# Minibinder substitutions against CD94

The starting design is a helical minibinder of 69 residues that lies with its fourth helix against strands and loops of CD94, a natural killer cell antigen. The structures and binding effects described here are all computed rather than measured, and they may be mistaken.

Target sequence: SSCPKMWIGYQCNCYFISNERKPWEESKDFCASKNSSLLQLQNKDDLDFMNHISQRFYWIGLSYNKERSAWLWEDGSAALTPTLFSLLRTVNISNCIVYSSSGFLDEPCRAEMHFICKQQLI

Starting design: MSLVEEIVEEVKEKGKLPESEEIVKKYPKLTPEQAEKLIKELEKYFDEEDESWRNFALEVKLLVKKKLQ

Predicted structure:
Amino acid sequence: SSCPKMWIGYQCNCYFISNERKPWEESKDFCASKNSSLLQLQNKDDLDFMNHISQRFYWIGLSYNKERSAWLWEDGSAALTPTLFSLLRTVNISNCIVYSSSGFLDEPCRAEMHFICKQQLI
Amino acid sequence: MSLVEEIVEEVKEKGKLPESEEIVKKYPKLTPEQAEKLIKELEKYFDEEDESWRNFALEVKLLVKKKLQ
């Protein structure tokens, strides 16, 4: 495995599960400082990973962009899968999104939550 | 007795939080807004370094929202 120390390798990705809780923006900045991003749930490998870890809720890399009037993953892609799109229409757009294997919730972005960073193995 | 007081008393008596599903069954009219307030109220009673109560409250909120679907 070529993942950094303290990171978990799974299916060509490395995941960092934080021990600390941080507001969403600080969590995002932490991941960026590690050449990574907050977890983006765009494929089944990410979902499978989440099913293998604890049932805790984690910040993920999904936020509402007012200029585009859309929920965007950190890579700028829109959250358009039918299941996720339907769910996000019921959440507060001023909030950020936490995820566990049980589902999604919106929480105030200033709330301190554990988070997961993801980067691709090279 | 309020929901918060009941949870706190159960932890004092049993040493563990109740099951989130049991709470939602016992309080079928619990709203997502009330579940959200639960996090804020529980933090007055529990150690901030012990996160089991926070995860419990978030799970209650999730179950309440799923019931409305």
């Amino acid at each position: 495995s070529s993942c950094p120390k303290m990171w978990i390798g799974y299916q060509c990705n490395c995941y960092f599960i934080s021990n600390e809780r941080k507001p969403w923006e600080e969590s995002k900045d932490f991941c960026a400082s590690k050449n990574s991003s907050l977890l983006q749930l765009q494929n089944k490998d990410d979902l499978d990973f989440m099913n293998h870890i604890s049932q805790r809720f984690y910040w993920i890399g999904l936020s509402y962009n007012k200029e585009r009037s859309a929920w965007l993953w950190e890579d700028g892609s829109a959250a358009l899968t039918p299941t996720l799109f339907s769910l996000l229409r019921t959440v507060n757009i001023s909030n950020c999104i936490v995820y566990s294997s049980s589902g999604f919730l919106d929480e105030p972005c200033r709330a301190e939550m554990h988070f997961i960073c993801k980067q691709q193995l090279i | 007795m309020s929901l918060v007081e009941e949870i706190v008393e159960e932890v004092k008596e049993k040493g563990k939080l109740p099951e989130s599903e049991e709470i939602v069954k016992k309080y079928p009219k619990l709203t997502p807004e009330q579940a959200e307030k639960l996090i804020k109220e529980l933090e007055k009673y529990f150690d901030e370094e012990d996160e089991s109560w926070r995860n419990f409250a978030l799970e209650v909120k999730l179950l309440v929202k799923k019931k409305l679907q």

In the middle of that helix, binder L58 and L62 cover the target's F57 and L105. Toward one end, binder E51 meets target R21 and H114. Toward the other, binder K61 and K65 pair with target E107 and D106. Each variant is made from the running best and compared with it. Substitutions always refer to the binder.

Variant 1 is E51D. Binder E51 forms a salt bridge with target R21 and lies against target H114, to which it also hydrogen-bonds. The substitution is predicted to improve binding and becomes the running best. D51 keeps those contacts and adds a salt bridge to target R56, while binder R54 settles against R21. The shorter side chain probably holds its negative charge where both target arginines can reach it.

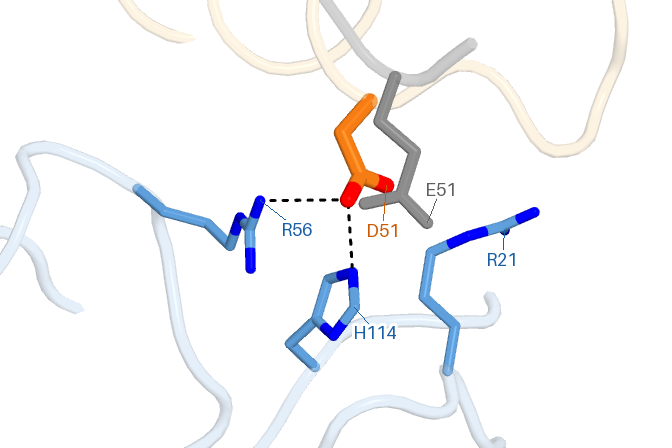
E51D with target R21, R56 and H114, showing the old side chain in gray, the new one in orange and target residues in blue. The close-ups each come from a single predicted structure, whose polar contacts are dashed; the text follows the consensus of the predictions, so the two can differ.

Variant 2 is I39L/E49A/L58P/L62M. Binder I39 grazes target E107, and E49 grazes target R21. Both leucines rest on target F57 and L105, with L58 also reaching E107 and M113, and L62 reaching S102 and G103. By the model, this variant is far less likely to bind, and it cannot be placed reliably. Proline is the main suspect, since it breaks the backbone hydrogen bonding that a helix needs.

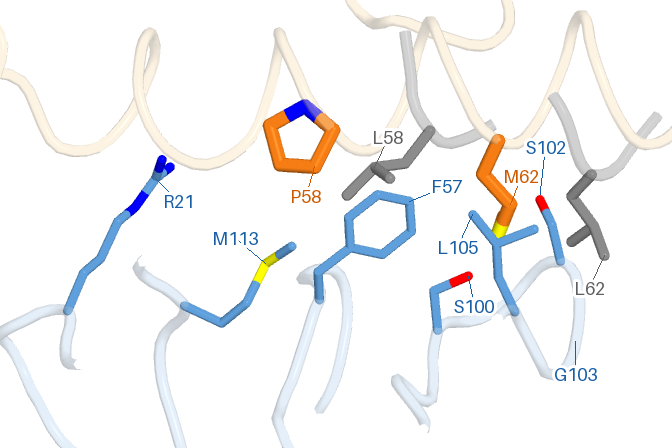
L58P and L62M near target F57, S102, L105 and M113.

Variant 3 is E49H/N55A/L58W/K61L. Along with E49 and the central L58, it replaces N55, which lies against target R56 and hydrogen-bonds to the F57 backbone. Binder K61 touches target L105, bonds to the D106 backbone and pairs with E107. The result is a much poorer predicted binder with no dependable pose. Tryptophan may be too bulky at 58, and alanine and leucine cannot make the polar bonds of the residues they replace.

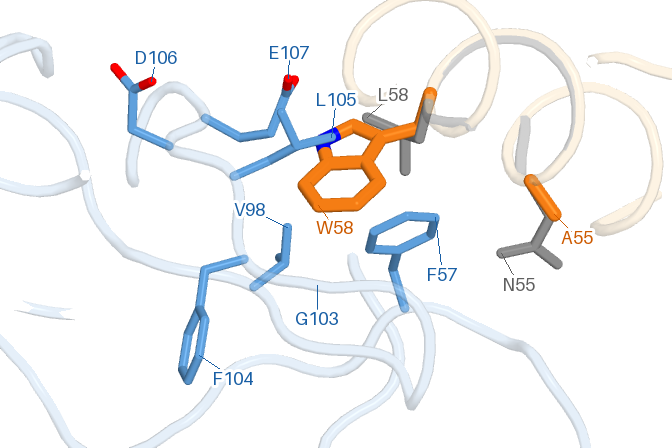
L58W and N55A, laid onto the earlier design's pose, with target F57, L105 and E107.

Variant 4 is R54H/N55D/L58I/K66S. Binder R54 lies against the like-charged target R21, N55 and L58 both contact target F57, and K66 hydrogen-bonds to the backbone of target S102. The set is predicted to impair binding severely, and its position on the target is uncertain. Isoleucine branches closer to the backbone than leucine and may fit less well, though any of the substitutions could contribute.

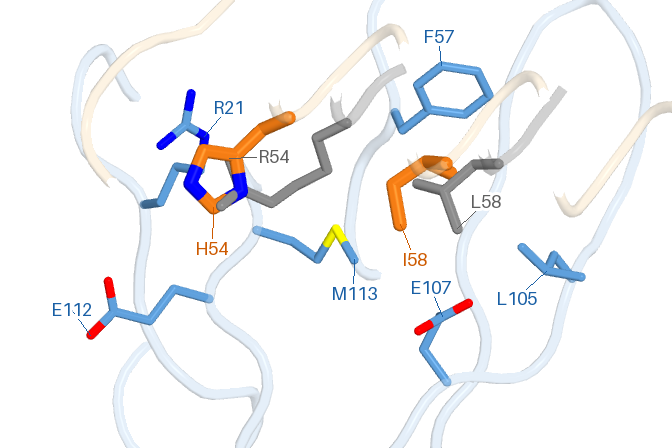
L58I and R54H beside target R21, F57, L105 and M113.

Variant 5 is E49Y/D51A/E59S. Binder D51 bridges target R21 and R56 and bonds to H114. E49 only brushes target R21, and E59 brushes F57 and S102. The model finds binding much less likely and gives no trustworthy pose. Losing the carboxylate at 51 is the most plausible cause, because alanine can neither pair with arginine nor hydrogen-bond through its side chain.

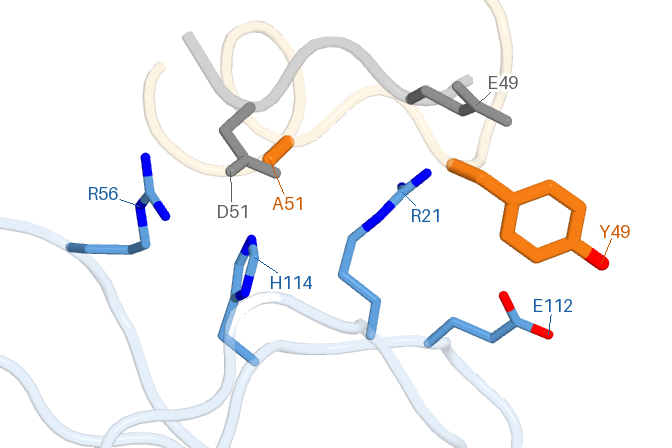
D51A and E49Y with target R21, R56, E112 and H114.

Variant 6 is K67A. Binder K67 is on the contact helix but makes no lasting contact with CD94. Predicted binding is about the same, so the substitution is not carried forward. A67 also stays clear of the target, and the contact between binder R54 and target R21 lapses without evident cost.

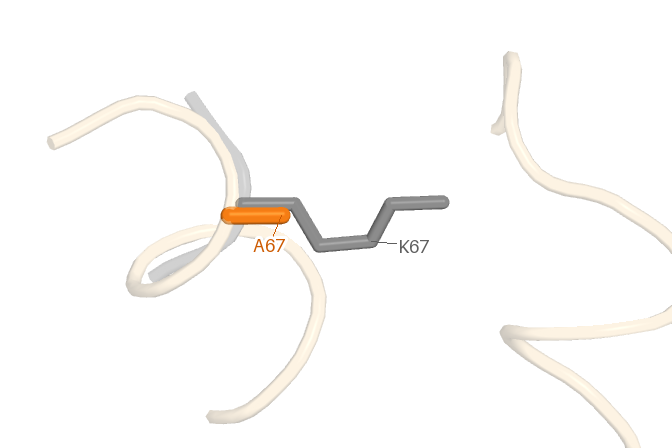
K67A, with no target residue close enough to draw.

Variant 7 is N55L/L62R/K65L. Binder N55 bonds to the target F57 backbone, L62 covers target F57 and L105, and K65 forms a salt bridge with target D106. This is a far poorer predicted binder, without a reliable placement. It puts a charge onto a nonpolar patch and removes polar partners on either side, which probably suits none of these sites.

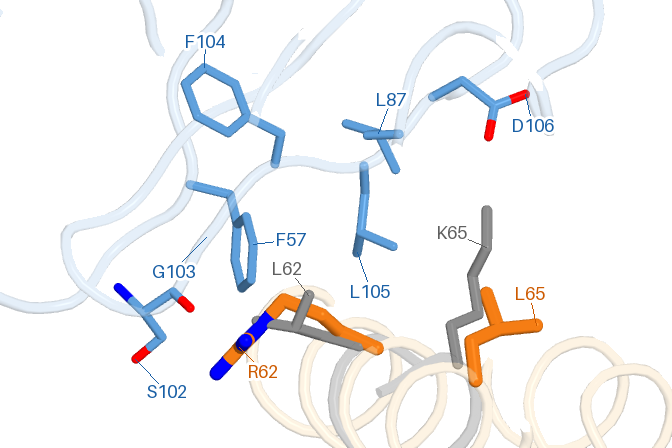
L62R and K65L, laid onto the earlier design's pose, near target F57, L105 and D106.

Variant 8 is D51Q/N55W/K61H. Binder D51 pairs with target R21 and R56, N55 sits against R56, and K61 pairs with target E107. Together the substitutions are predicted to impair binding greatly, and the pose is left unresolved. Glutamine and a mostly neutral histidine would give up salt bridges on both sides of the central leucines, and tryptophan may crowd the target loop.

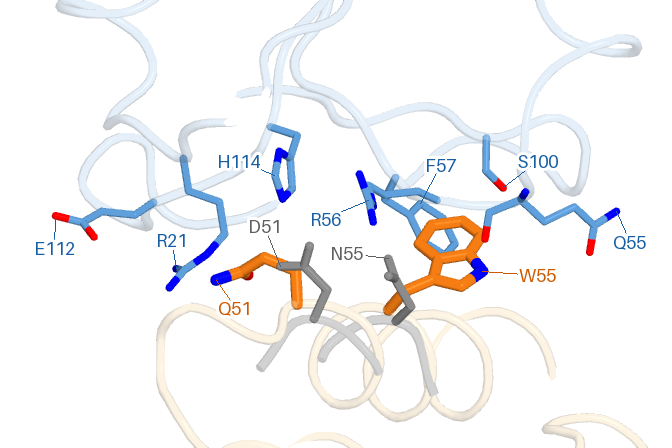
N55W and D51Q, laid onto the earlier design's pose, with target R21, R56, F57 and H114.

Variant 9 is D51T/R54A/N55E. The original residues all face the target's basic patch: D51 meets R21, R56 and H114, R54 meets R21, and N55 meets R56. The variant is less likely to bind, by the model. T51 and A54 now only skim their neighbors, and binder K61 loses its bond to the target D106 backbone. E55 retains the contacts of N55, so the lost salt bridges at 51 are the likelier explanation.

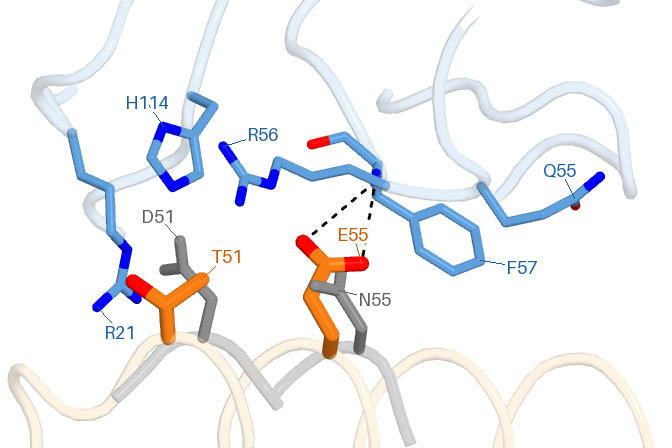
D51T and N55E next to target R21, R56, F57 and H114.

Variant 10 is K65R. Binder K65 forms a salt bridge with target D106. The substitution leaves predicted binding essentially unchanged, and the running best keeps its lysine. R65 makes the same bridge, suggesting that either positive side chain serves here.

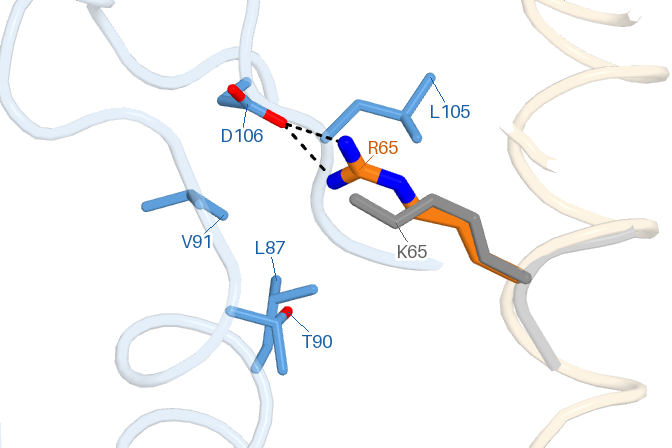
K65R with target L87, L105 and D106.

Variant 11 is K66R. Binder K66 donates a hydrogen bond to the backbone of target S102. The variant is about as likely to bind, by the model, and is set aside. Arginine preserves the bond, as might be expected of another long hydrogen-bond donor.

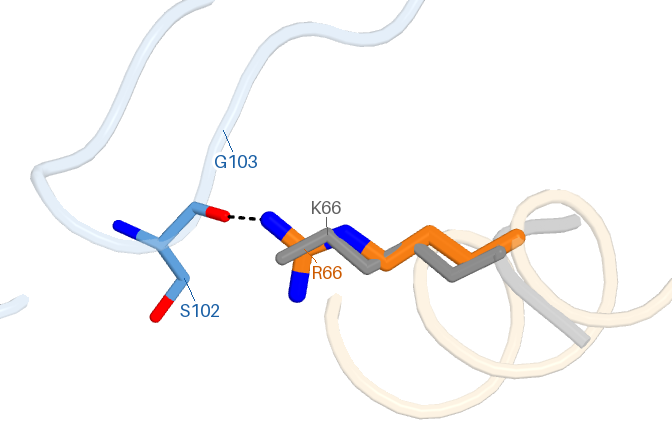
K66R beside target S102 and G103.

Variant 12 is E36I/E59Q/L62G. Binder E36, on the third helix, lies near the like-charged target E107. E59 brushes target F57 and S102, while L62 rests on both, as well as on G103 and L105. The model makes this a much poorer predicted binder and cannot settle on a pose. Glycine removes a central side chain and tends to loosen helices, which probably outweighs any relief of repulsion at 36.

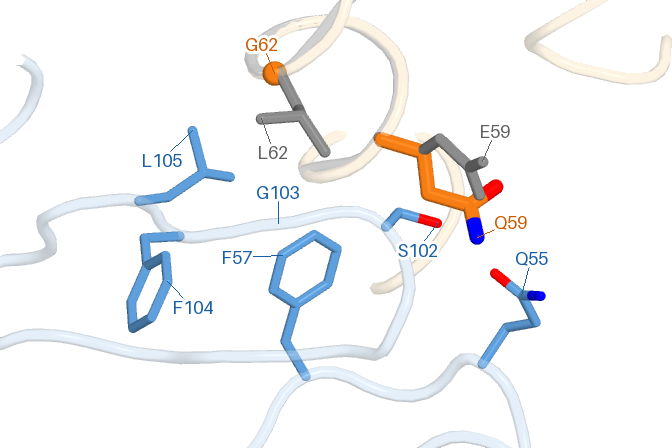
L62G and E59Q with target F57, S102, G103 and L105.

Variant 13 is R54I. Binder R54 lies against target R21, bringing positive charges together. Predicted binding hardly changes, so the running best stands. I54 still touches R21 without the like charge, and binder D51 gains close contact with that arginine too. The repulsion apparently costs little in this setting.

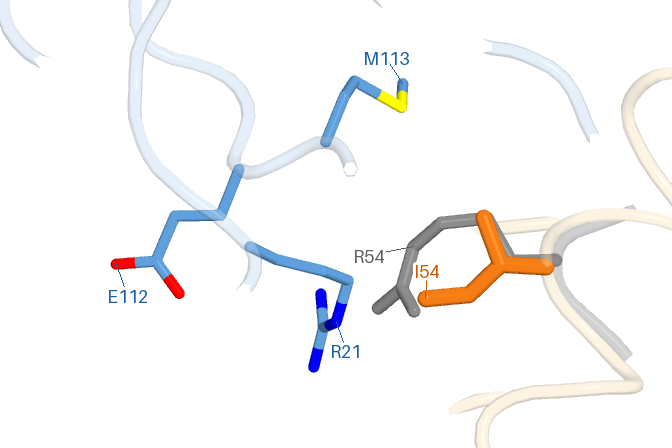
R54I near target R21, E112 and M113.

Variant 14 is R54M/N55K/L62I. Binder R54 touches target R21, N55 contacts target R56 and the F57 backbone, and L62 covers F57 and L105. The combination is predicted to impair binding sharply, with no credible placement. Lysine at 55 would face a positive arginine, and isoleucine may not reproduce the fit of leucine. Position 54 is a weaker suspect, having just tolerated a nonpolar residue.

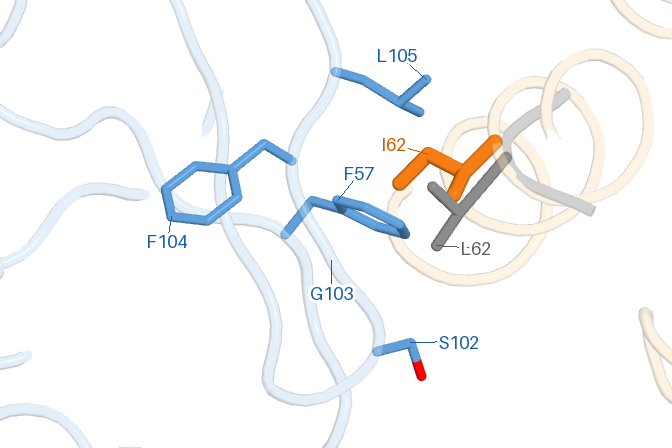
L62I, laid onto the earlier design's pose, with target F57, S102, G103 and L105.

Variant 15 is S20A/R54I/E59M/K65R. Binder S20, on the second helix, has no persistent target contact. R54 touches target R21, E59 grazes target F57 and S102, and K65 pairs with target D106. This is a better predicted binder, and all four substitutions enter the running best. M59 now lies against F57 and S102, I54 stays on R21, and A20 remains out of contact. R65 loses the salt bridge and just brushes target L87 and L105, while binder E36 is no longer close to target E107. R54I and K65R each made little difference alone, so methionine extending the nonpolar contact is a plausible reason, but no variant isolates it.

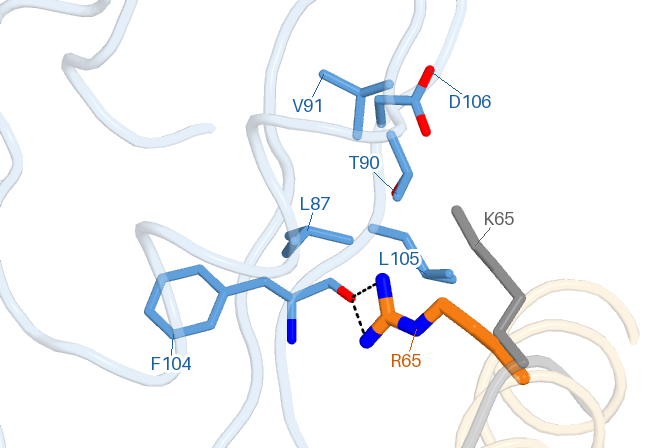
K65R with target L87, V91, L105 and D106.

Variant 16 is E49R/L58F/L62R. In the running best, the backbone of binder E49 hydrogen-bonds to target R21, and both leucines still cover target F57 and L105. The variant is far less likely to bind, by the model, and its pose is unreliable. Arginine at 49 may repel R21, while a rigid ring at 58 and a charge at 62 probably disturb the central packing.

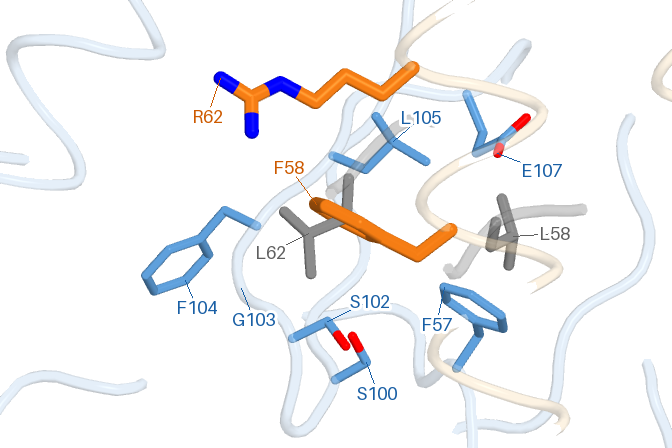
L58F and L62R against target F57, S102, L105 and E107.

Variant 17 is S52D/W53F/L68A. All three binder positions belong to the fourth helix, and none is in regular contact with CD94. The set is predicted to improve binding and becomes the running best. The new residues also stay off the target, though binder D51 regains close contact with target H114. These contacts do not really explain the gain, which may come indirectly from how the helix sits.

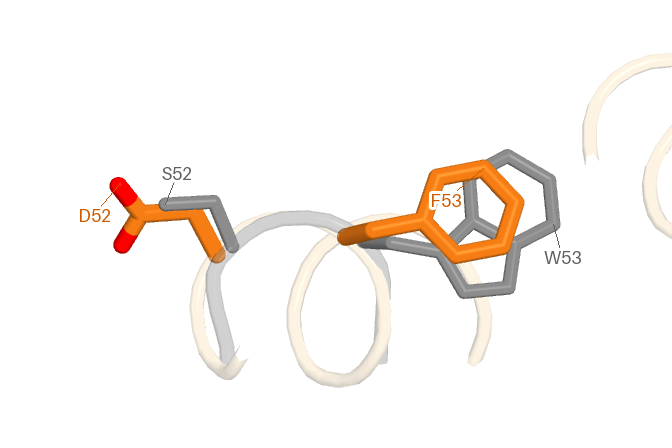
S52D and W53F, with no target residue near enough to show.

Variant 18 is K67A, this time on the updated running best. Binder K67 still has no sustained contact with the target. The variant is a comparable predicted binder and is not adopted. A67 makes no lasting contact either, consistent with a position outside the interface.

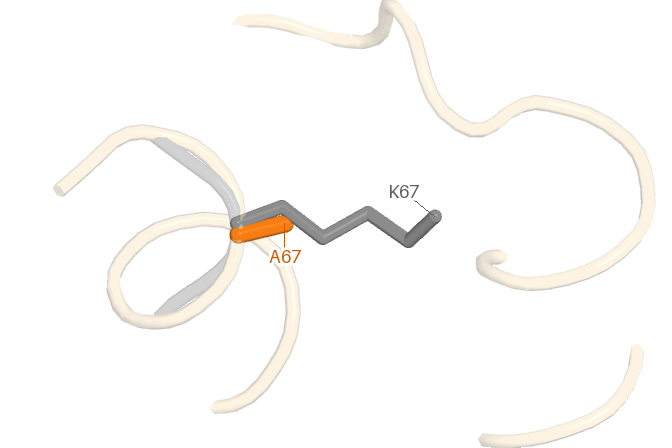
K67A, with no target residue within drawing range.

The best design overall is variant 17, which carries S20A/E51D/S52D/W53F/R54I/E59M/K65R/L68A. It is a far better predicted binder than the starting design, and its interface is modelled with confidence.

Final design: MSLVEEIVEEVKEKGKLPEAEEIVKKYPKLTPEQAEKLIKELEKYFDEEDDDFINFALMVKLLVRKKAQ

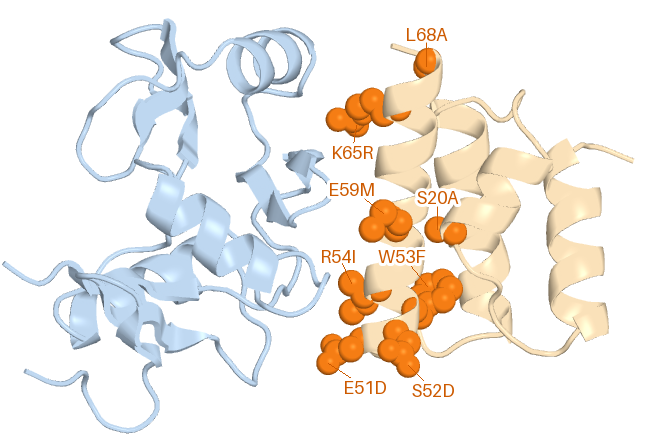
The whole final complex, with the target in pale blue, the binder in pale orange and side chains that differ from the start as orange spheres.

Against CD94, the predictions favor a helix with a nonpolar center and complementary charges on either side. Binder L58 and L62 cover target F57 and L105, with M59 beside them on F57 and S102. Every variant that replaces either leucine is a much poorer predicted binder, even with isoleucine, although each also carries other substitutions.

At the target's basic patch, the predictions favor aspartate at binder 51, paired with R21 and R56 and hydrogen-bonded to H114. This is the only gain traced to a single substitution. In the final design, binder E49 also pairs with R21, while position 54 accepts arginine or isoleucine. On the acidic side, binder K61 pairs with target E107, and R65 again bridges to D106. Lysine and arginine serve about equally at 65, and also at 66, which donates a hydrogen bond to the target S102 backbone.

The predictions argue against neutral residues at 51 and against proline, glycine, aromatic rings or charges in place of the central leucines. They also favor leaving N55 and K61 alone, though that evidence comes only from combined substitutions.